# Fitting a minibinder to a helix face of a thioredoxin family protein

How do you grip a protein surface where greasy and charged side chains sit side by side? That was the problem posed by this site on a thioredoxin family protein from Actinomycetota. One helix presents valines, a methionine and a glycine among arginines and an aspartate, with a strand alongside. A binder has to cover the nonpolar parts without stranding the charges away from water.

Target sequence: MRIDLLHVADCPNLVVSRDRVVMALGRAGAAATVHEREVTTPEEAERSGMSGSPTILIDGLDPFRGAGPSLTCRLYRSGDTVEGAPPLDALIEAFTR

Starting 68-residue minibinder: QSMEQLVKMMGPSFSDEGNAVIKKVFKELKAGKKISKKEEKAFLKGLPKKEAKRLKEFLEFLKEKAAA

In silico complex, binder last:
Amino acid sequence: MRIDLLHVADCPNLVVSRDRVVMALGRAGAAATVHEREVTTPEEAERSGMSGSPTILIDGLDPFRGAGPSLTCRLYRSGDTVEGAPPLDALIEAFTR
Amino acid sequence: QSMEQLVKMMGPSFSDEGNAVIKKVFKELKAGKKISKKEEKAFLKGLPKKEAKRLKEFLEFLKEKAAA
């Protein structure tokens, strides 16, 4: 399984997202390679599939259904809260499928 | 992902001090030792506040995985 962590320069949510990806892989018992990639232009966002920063791709597919290529901050919903990083529980679920 | 692989993936994103704590805790957990709350607090005291919060979360994860 290949995981891409796509982000913009100085993304404030990169560290939290990386932490969650690692912990979710451990919880799901999934074997994967994790590839971080900085995306800097709209053309790169379109080619890579980055739908706001950060974006997680599992074998090239966005499990959270991004709204289209974007260099902006991405929002993730967890129940009644909204945050800038994918929720741990959602990542575990996505890595278990 | 084995606990060793998770430590290798996570450790470089911490300071040298934070990574050293991770390695120390991993060795103790691998030897079957428990980490007291007092020890954990002492490990975190020397770190920047944001890094200490991250490290506390990861150490709790390691303790949970070792108990499984």

All structures here were modeled, and every verdict on binding is a prediction drawn from those models, not a measurement.

In the starting model, binder helix 1 laid L6, M9 and M10 around target V22, while the binder's Q1 reached the target strand. Helix 4 ran from R54, paired with target D19, past E57, F58 and F61 on target M23, to E64, paired with target R27. Each variant was made from the parent, meaning the best design so far, and compared with it. Edits always refer to the binder.

## Helix 4 and its neighbors along the target helix

The first variant combined S13Y, R54F, E57D and F61H, and predicted binding was sharply reduced. No reliable pose emerged, so only the old contacts can guide us. Binder R54 had packed on target V15 and formed a salt bridge with D19, which phenylalanine cannot do. The edits also shortened E57 beside target M23, made F61 more polar over target M23, G26 and R27, and enlarged S13, which had only grazed the target. Any of these could have mattered.

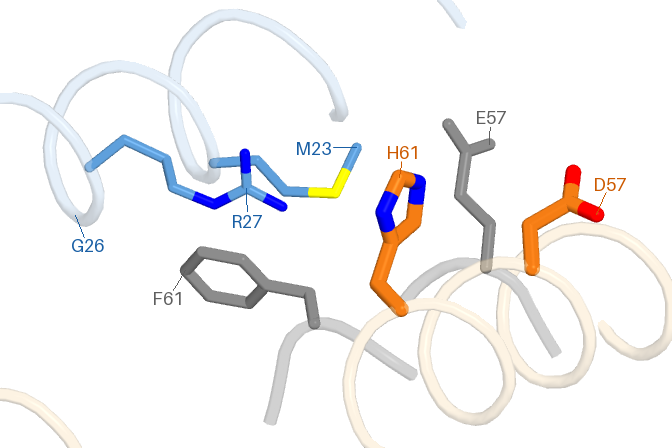
F61H and E57D laid onto the parent's pose near target M23, G26 and R27, with old side chains gray, new ones orange and target residues blue. These views use one predicted model apiece and draw its polar contacts as dashes; the text follows the consensus of the predictions, so the two can differ.

L6M, R54V and E64D together greatly reduced predicted binding, and the model could not place the binder with confidence. Binder L6 had rested on target V22 and G26, and methionine kept that position nonpolar. The other edits seem likelier culprits: valine cannot pair with target D19, and aspartate may be too short to reach target R27.

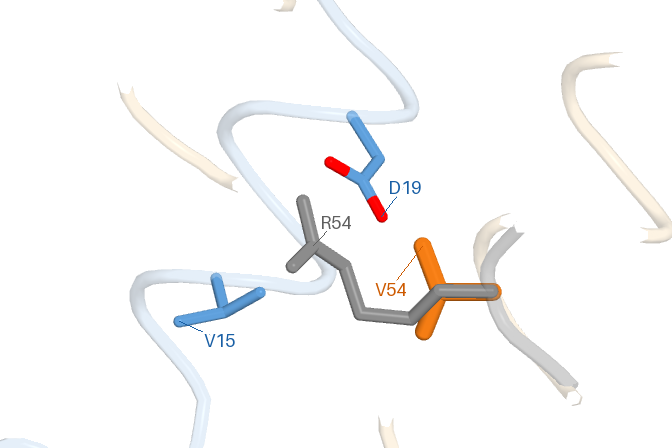
R54V laid onto the parent's pose beside target V15 and D19.

With R54F, E57A and E64G, predicted binding was again much reduced. This variant, also without a dependable pose, removed the binder's partners for target D19 and R27 and trimmed the side chain lying on target M23. Glycine may have loosened helix 4 as well.

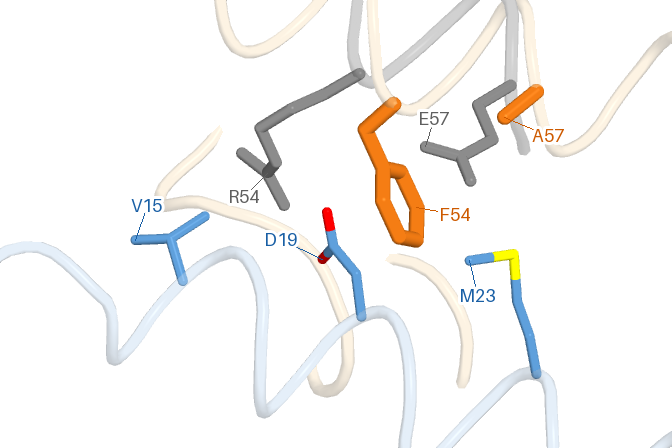
R54F and E57A laid onto the parent's pose near target V15, D19 and M23.

Next came Q1V, M10F, E57K and F61I, which reduced predicted binding by a wide margin and left the pose uncertain. Binder M10 had lain against target D19 and V22, where a rigid ring might not fit. The reversed charge at 57, the lost ring at 61 and the change to Q1, which had hydrogen bonded to the target's A32 backbone, were also suspects. The starting design remained the parent.

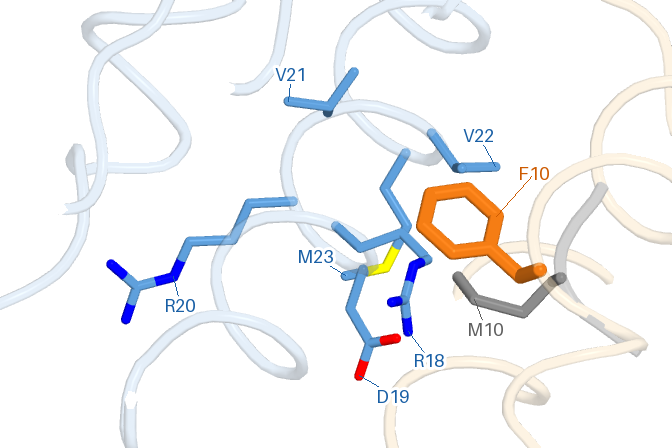
M10F laid onto the parent's pose among target residues R18 to M23.

## Helix 1 over target V22 and G26

L6D alone improved predicted binding. Leucine had packed on target V22 and G26, whereas aspartate only brushed G26, and the binder shifted. Its Q1 now met target G26, M10 reached target M23, and E57 reached target R20. In exchange, binder Q1 and K65 lost their hydrogen bonds to the target backbone, and F61 left target G26.

Aspartate is an odd match for a nonpolar patch, so the gain probably came from the new seating. This variant became the parent.

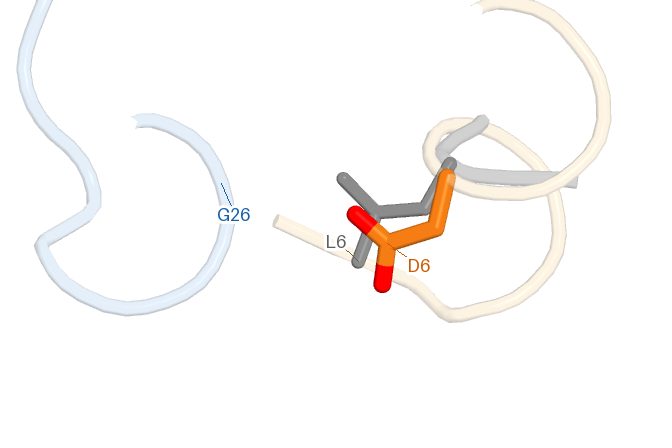
L6D near target G26, with the old binder laid onto the new pose.

Predicted binding was essentially unchanged by D6Y, P12K and V21I. The tyrosine covered target V22 and G26, the lysine packed on target R18, and binder I21 stayed off the interface. The pose moved again: binder Q1 regained the target's A32 backbone, M9 packed on target V34, and S13 hydrogen bonded to target R18. The contacts gained with L6D disappeared, so the trade apparently came out even. The parent was kept.

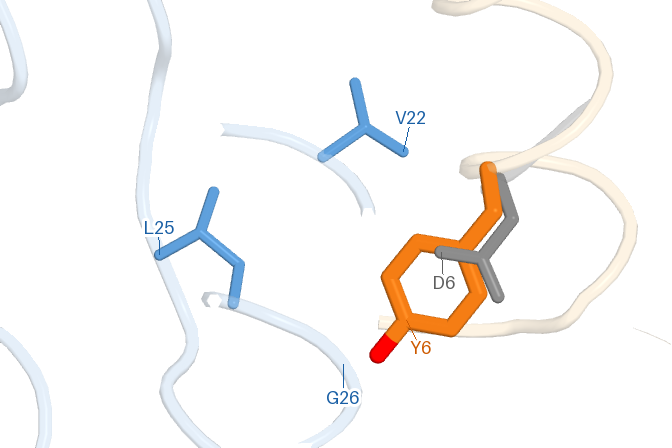
D6Y near target V22, L25 and G26, with the old binder laid onto the new pose.

When D6Y was combined with K8E and M10A, predicted binding was improved. Tyrosine again lay on target V22 and G26. Binder M10 had packed on target D19, V22 and M23, but alanine only skimmed D19 and V22, and E8 had no lasting target contact. As the pose shifted, binder Q1 bonded to the target's A32 backbone, M9 met target V34 and P12 met target R18, while E57 gave up its salt bridge with target R20.

Glycine has no side chain, so target G26 leaves a flat spot that suits a ring. Shrinking binder position 10 may have let helix 1 settle around that ring, though no edit was isolated. All three were carried forward.

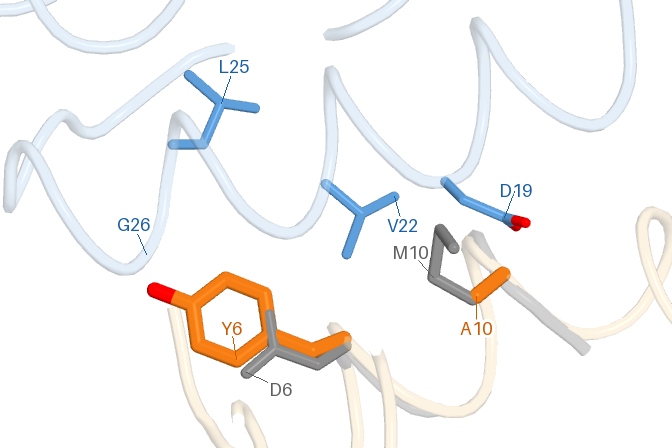
M10A and D6Y near target D19, V22, L25 and G26, with the old binder laid onto the new pose.

## The end of helix 1 and positions behind the interface

Q5E, P12K and L59I reduced predicted binding. Binder positions 5 and 59 had no steady target contact before or after. Lysine packed on target R18 as proline had, but brought a positive charge next to another, a plausible cost. Binder A10 gained packing on target V22, while S13 lost its hydrogen bond to the target's V15 backbone and F14 left target D19.

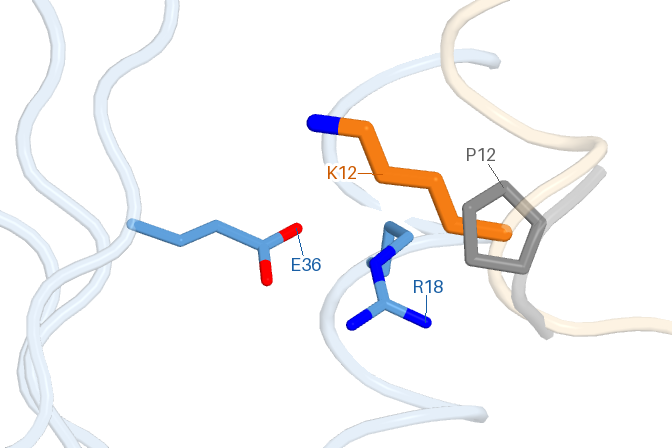
P12K with target R18 and E36.

A large reduction in predicted binding followed A10F, S13M, F14Y and E64A, with no trustworthy pose. In the parent, binder S13 hydrogen bonded to target R18, D19 and the V15 backbone, a job for a small hydroxyl that methionine cannot take over. The variant also put bulk at position 10, altered the ring lying on target D19 and removed the salt bridge to target R27, so the blame cannot be assigned.

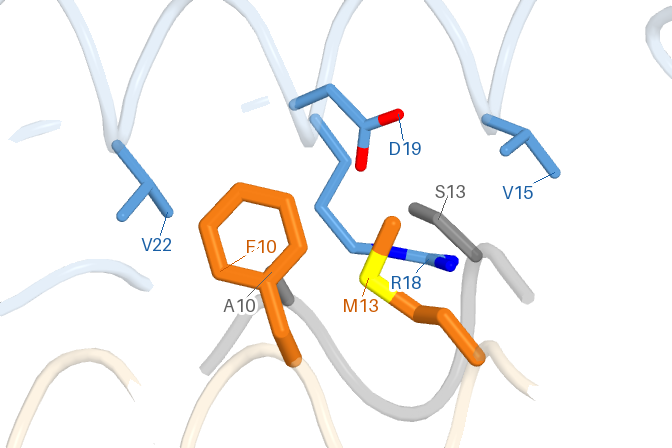
S13M and A10F near target V15, R18, D19 and V22.

The single edit L55A reduced predicted binding drastically. Binder L55 had no steady target contact, yet the variant could not be docked with confidence. Interface contacts do not explain this. The leucine probably packed within the binder and helped hold helix 4 in place.

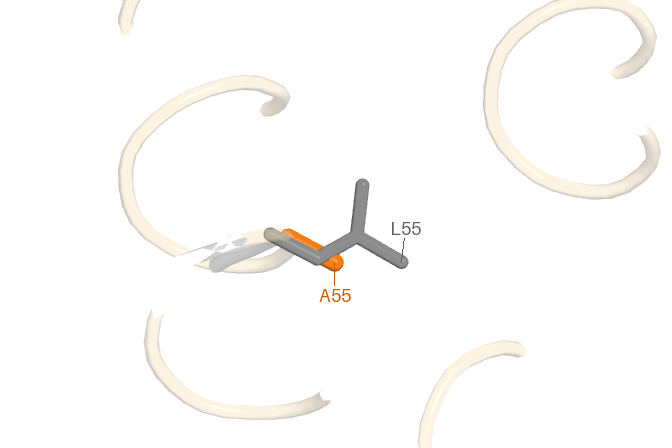
L55A, with no target residue close enough to be drawn.

For P12K, V21I and K53A, predicted binding was reduced. Lysine again replaced proline against target R18, binder positions 21 and 53 stayed clear of the target, and A10 picked up packing on target V22. The contacts show no obvious loss. Charge repulsion would fit all the P12K variants if tyrosine had offset it in the earliest, but P12K was never tested alone.

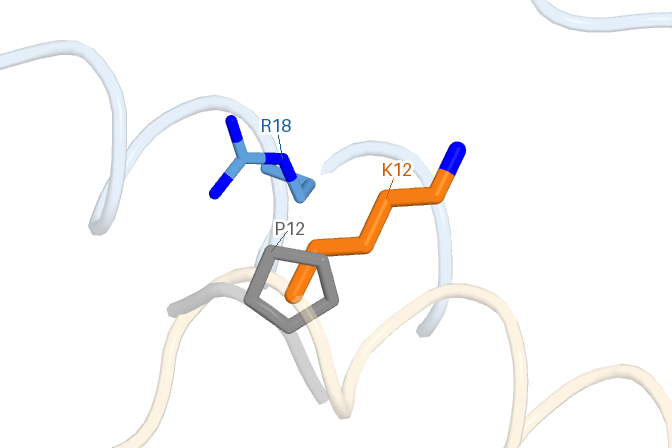
P12K beside target R18.

G11S, F26L, E40I and K53A improved predicted binding. None of these binder positions touched the target steadily, before or after, so the contacts offer no explanation. A subtle effect on the binder's own fold is possible, since serine restricts the backbone more than glycine and alanine favors helices. The four edits passed together into the new parent.

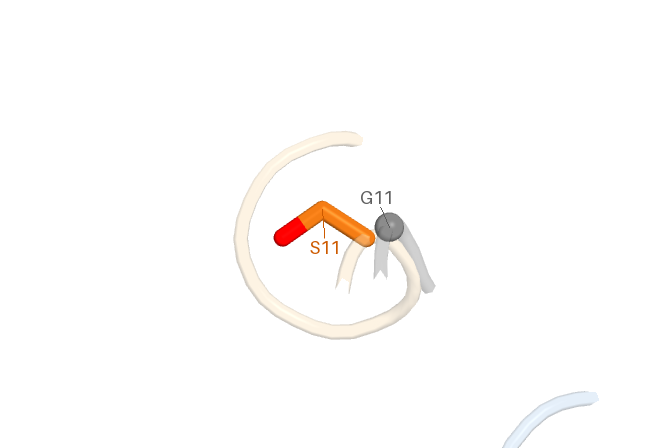
G11S, with no target residue close enough to be drawn.

## The patches at target V22 and D19

Y6H by itself left predicted binding greatly reduced and the pose unresolved. Binder Y6 had covered target V22 and G26. Histidine is also a ring, but it is smaller and more polar, and presumably made a poorer cover.

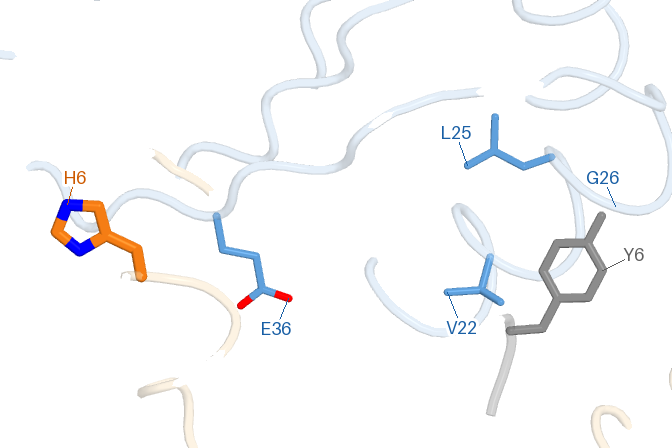
Y6H laid onto the parent's pose near target V22, L25, G26 and E36.

Combining Y6H with M9L, F14L and R54Q also reduced predicted binding steeply, with no credible pose. The added edits altered binder side chains that had contacted target V22 and V34 (M9), D19 (F14), and V15, V16 and D19 (R54). Since Y6H alone had been enough to lose the pose, this said little about the others.

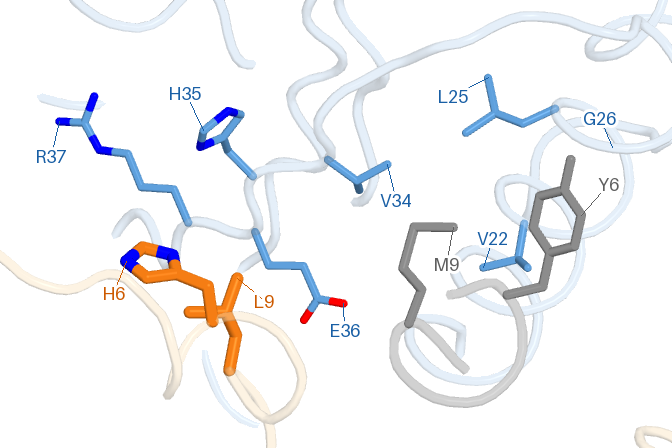
M9L and Y6H laid onto the parent's pose near target V22, L25, G26 and V34.

On its own, R54Q caused a large reduction in predicted binding, and the binder had no settled placement. Arginine had laid its long chain on target V15 and V16 and paired its charged tip with D19. Glutamine can hydrogen bond, but it is shorter and neutral. A need for both reach and positive charge would also fit the variants carrying phenylalanine or valine here.

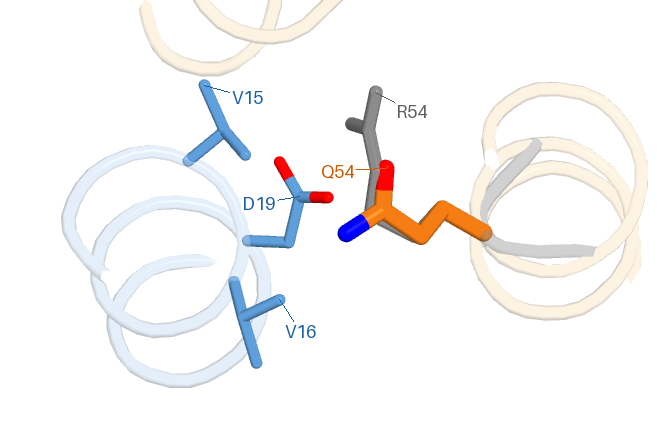
R54Q laid onto the parent's pose beside target V15, V16 and D19.

Predicted binding was far reduced with Y6E, which yielded no convincing pose. The edit swapped the ring over target V22 and G26 for a carboxylate, which is costly to strip of water and has no obvious partner on that patch.

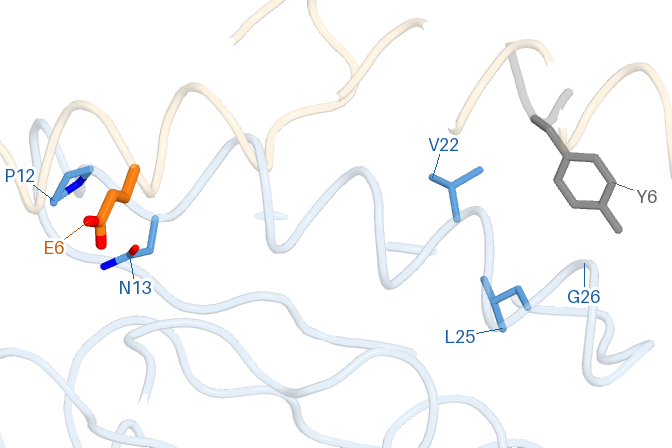
Y6E laid onto the parent's pose near target V22, L25 and G26.

Y6D likewise reduced predicted binding heavily and gave no reliable pose. Yet aspartate here had been an improvement over leucine in the starting design. At that point binder M10 still packed on target V22. With alanine at 10, the binder may have come to depend on tyrosine to cover that patch, although other positions had changed too.

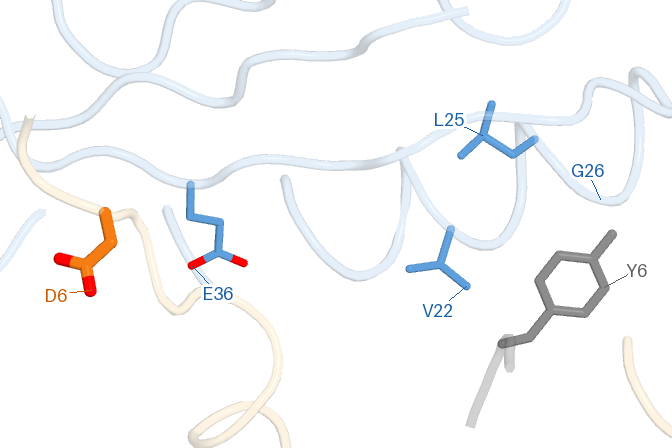
Y6D laid onto the parent's pose near target V22, L25, G26 and E36.

## What this target wants from a binder

The best design overall carried L6Y, K8E, M10A, G11S, F26L, E40I and K53A relative to the start. Its predicted binding was greatly improved, and its interface was modeled with confidence.

Final sequence: QSMEQYVEMASPSFSDEGNAVIKKVLKELKAGKKISKKEIKAFLKGLPKKEAARLKEFLEFLKEKAAA

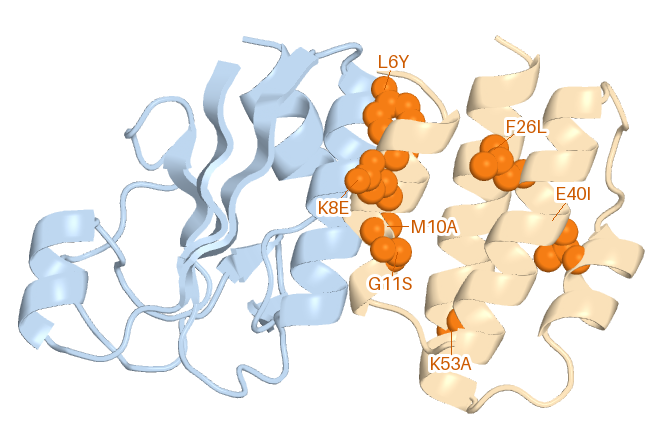
The final complex, with the target pale blue, the binder pale orange and side chains that differ from the start shown as orange spheres.

On binder helix 1, the predictions favored a broad aromatic side chain at 6 over target V22 and G26, together with a small one at 10. The best design also kept M9 on target V22 and V34, P12 against target R18, and the small hydroxyl of S13 among target V15, R18 and D19. Nearby, binder F14 packed on target D19 and Q1 bonded to the target's A32 backbone.

On helix 4, the predictions favored arginine at 54, spanning target V15 and V16 to reach D19. Binder E57, F58 and F61 covered target M23, E64 paired with target R27, and K65 bonded to the target's G26 backbone. None of those five was edited alone, so their individual importance remained open.

The predictions argued most clearly against a neutral residue at binder position 54, trimming the supporting L55, and histidine or an acid at 6 in the final background. Lysine at 12 and phenylalanine at 10 looked unfavorable too, though only in combination with other edits.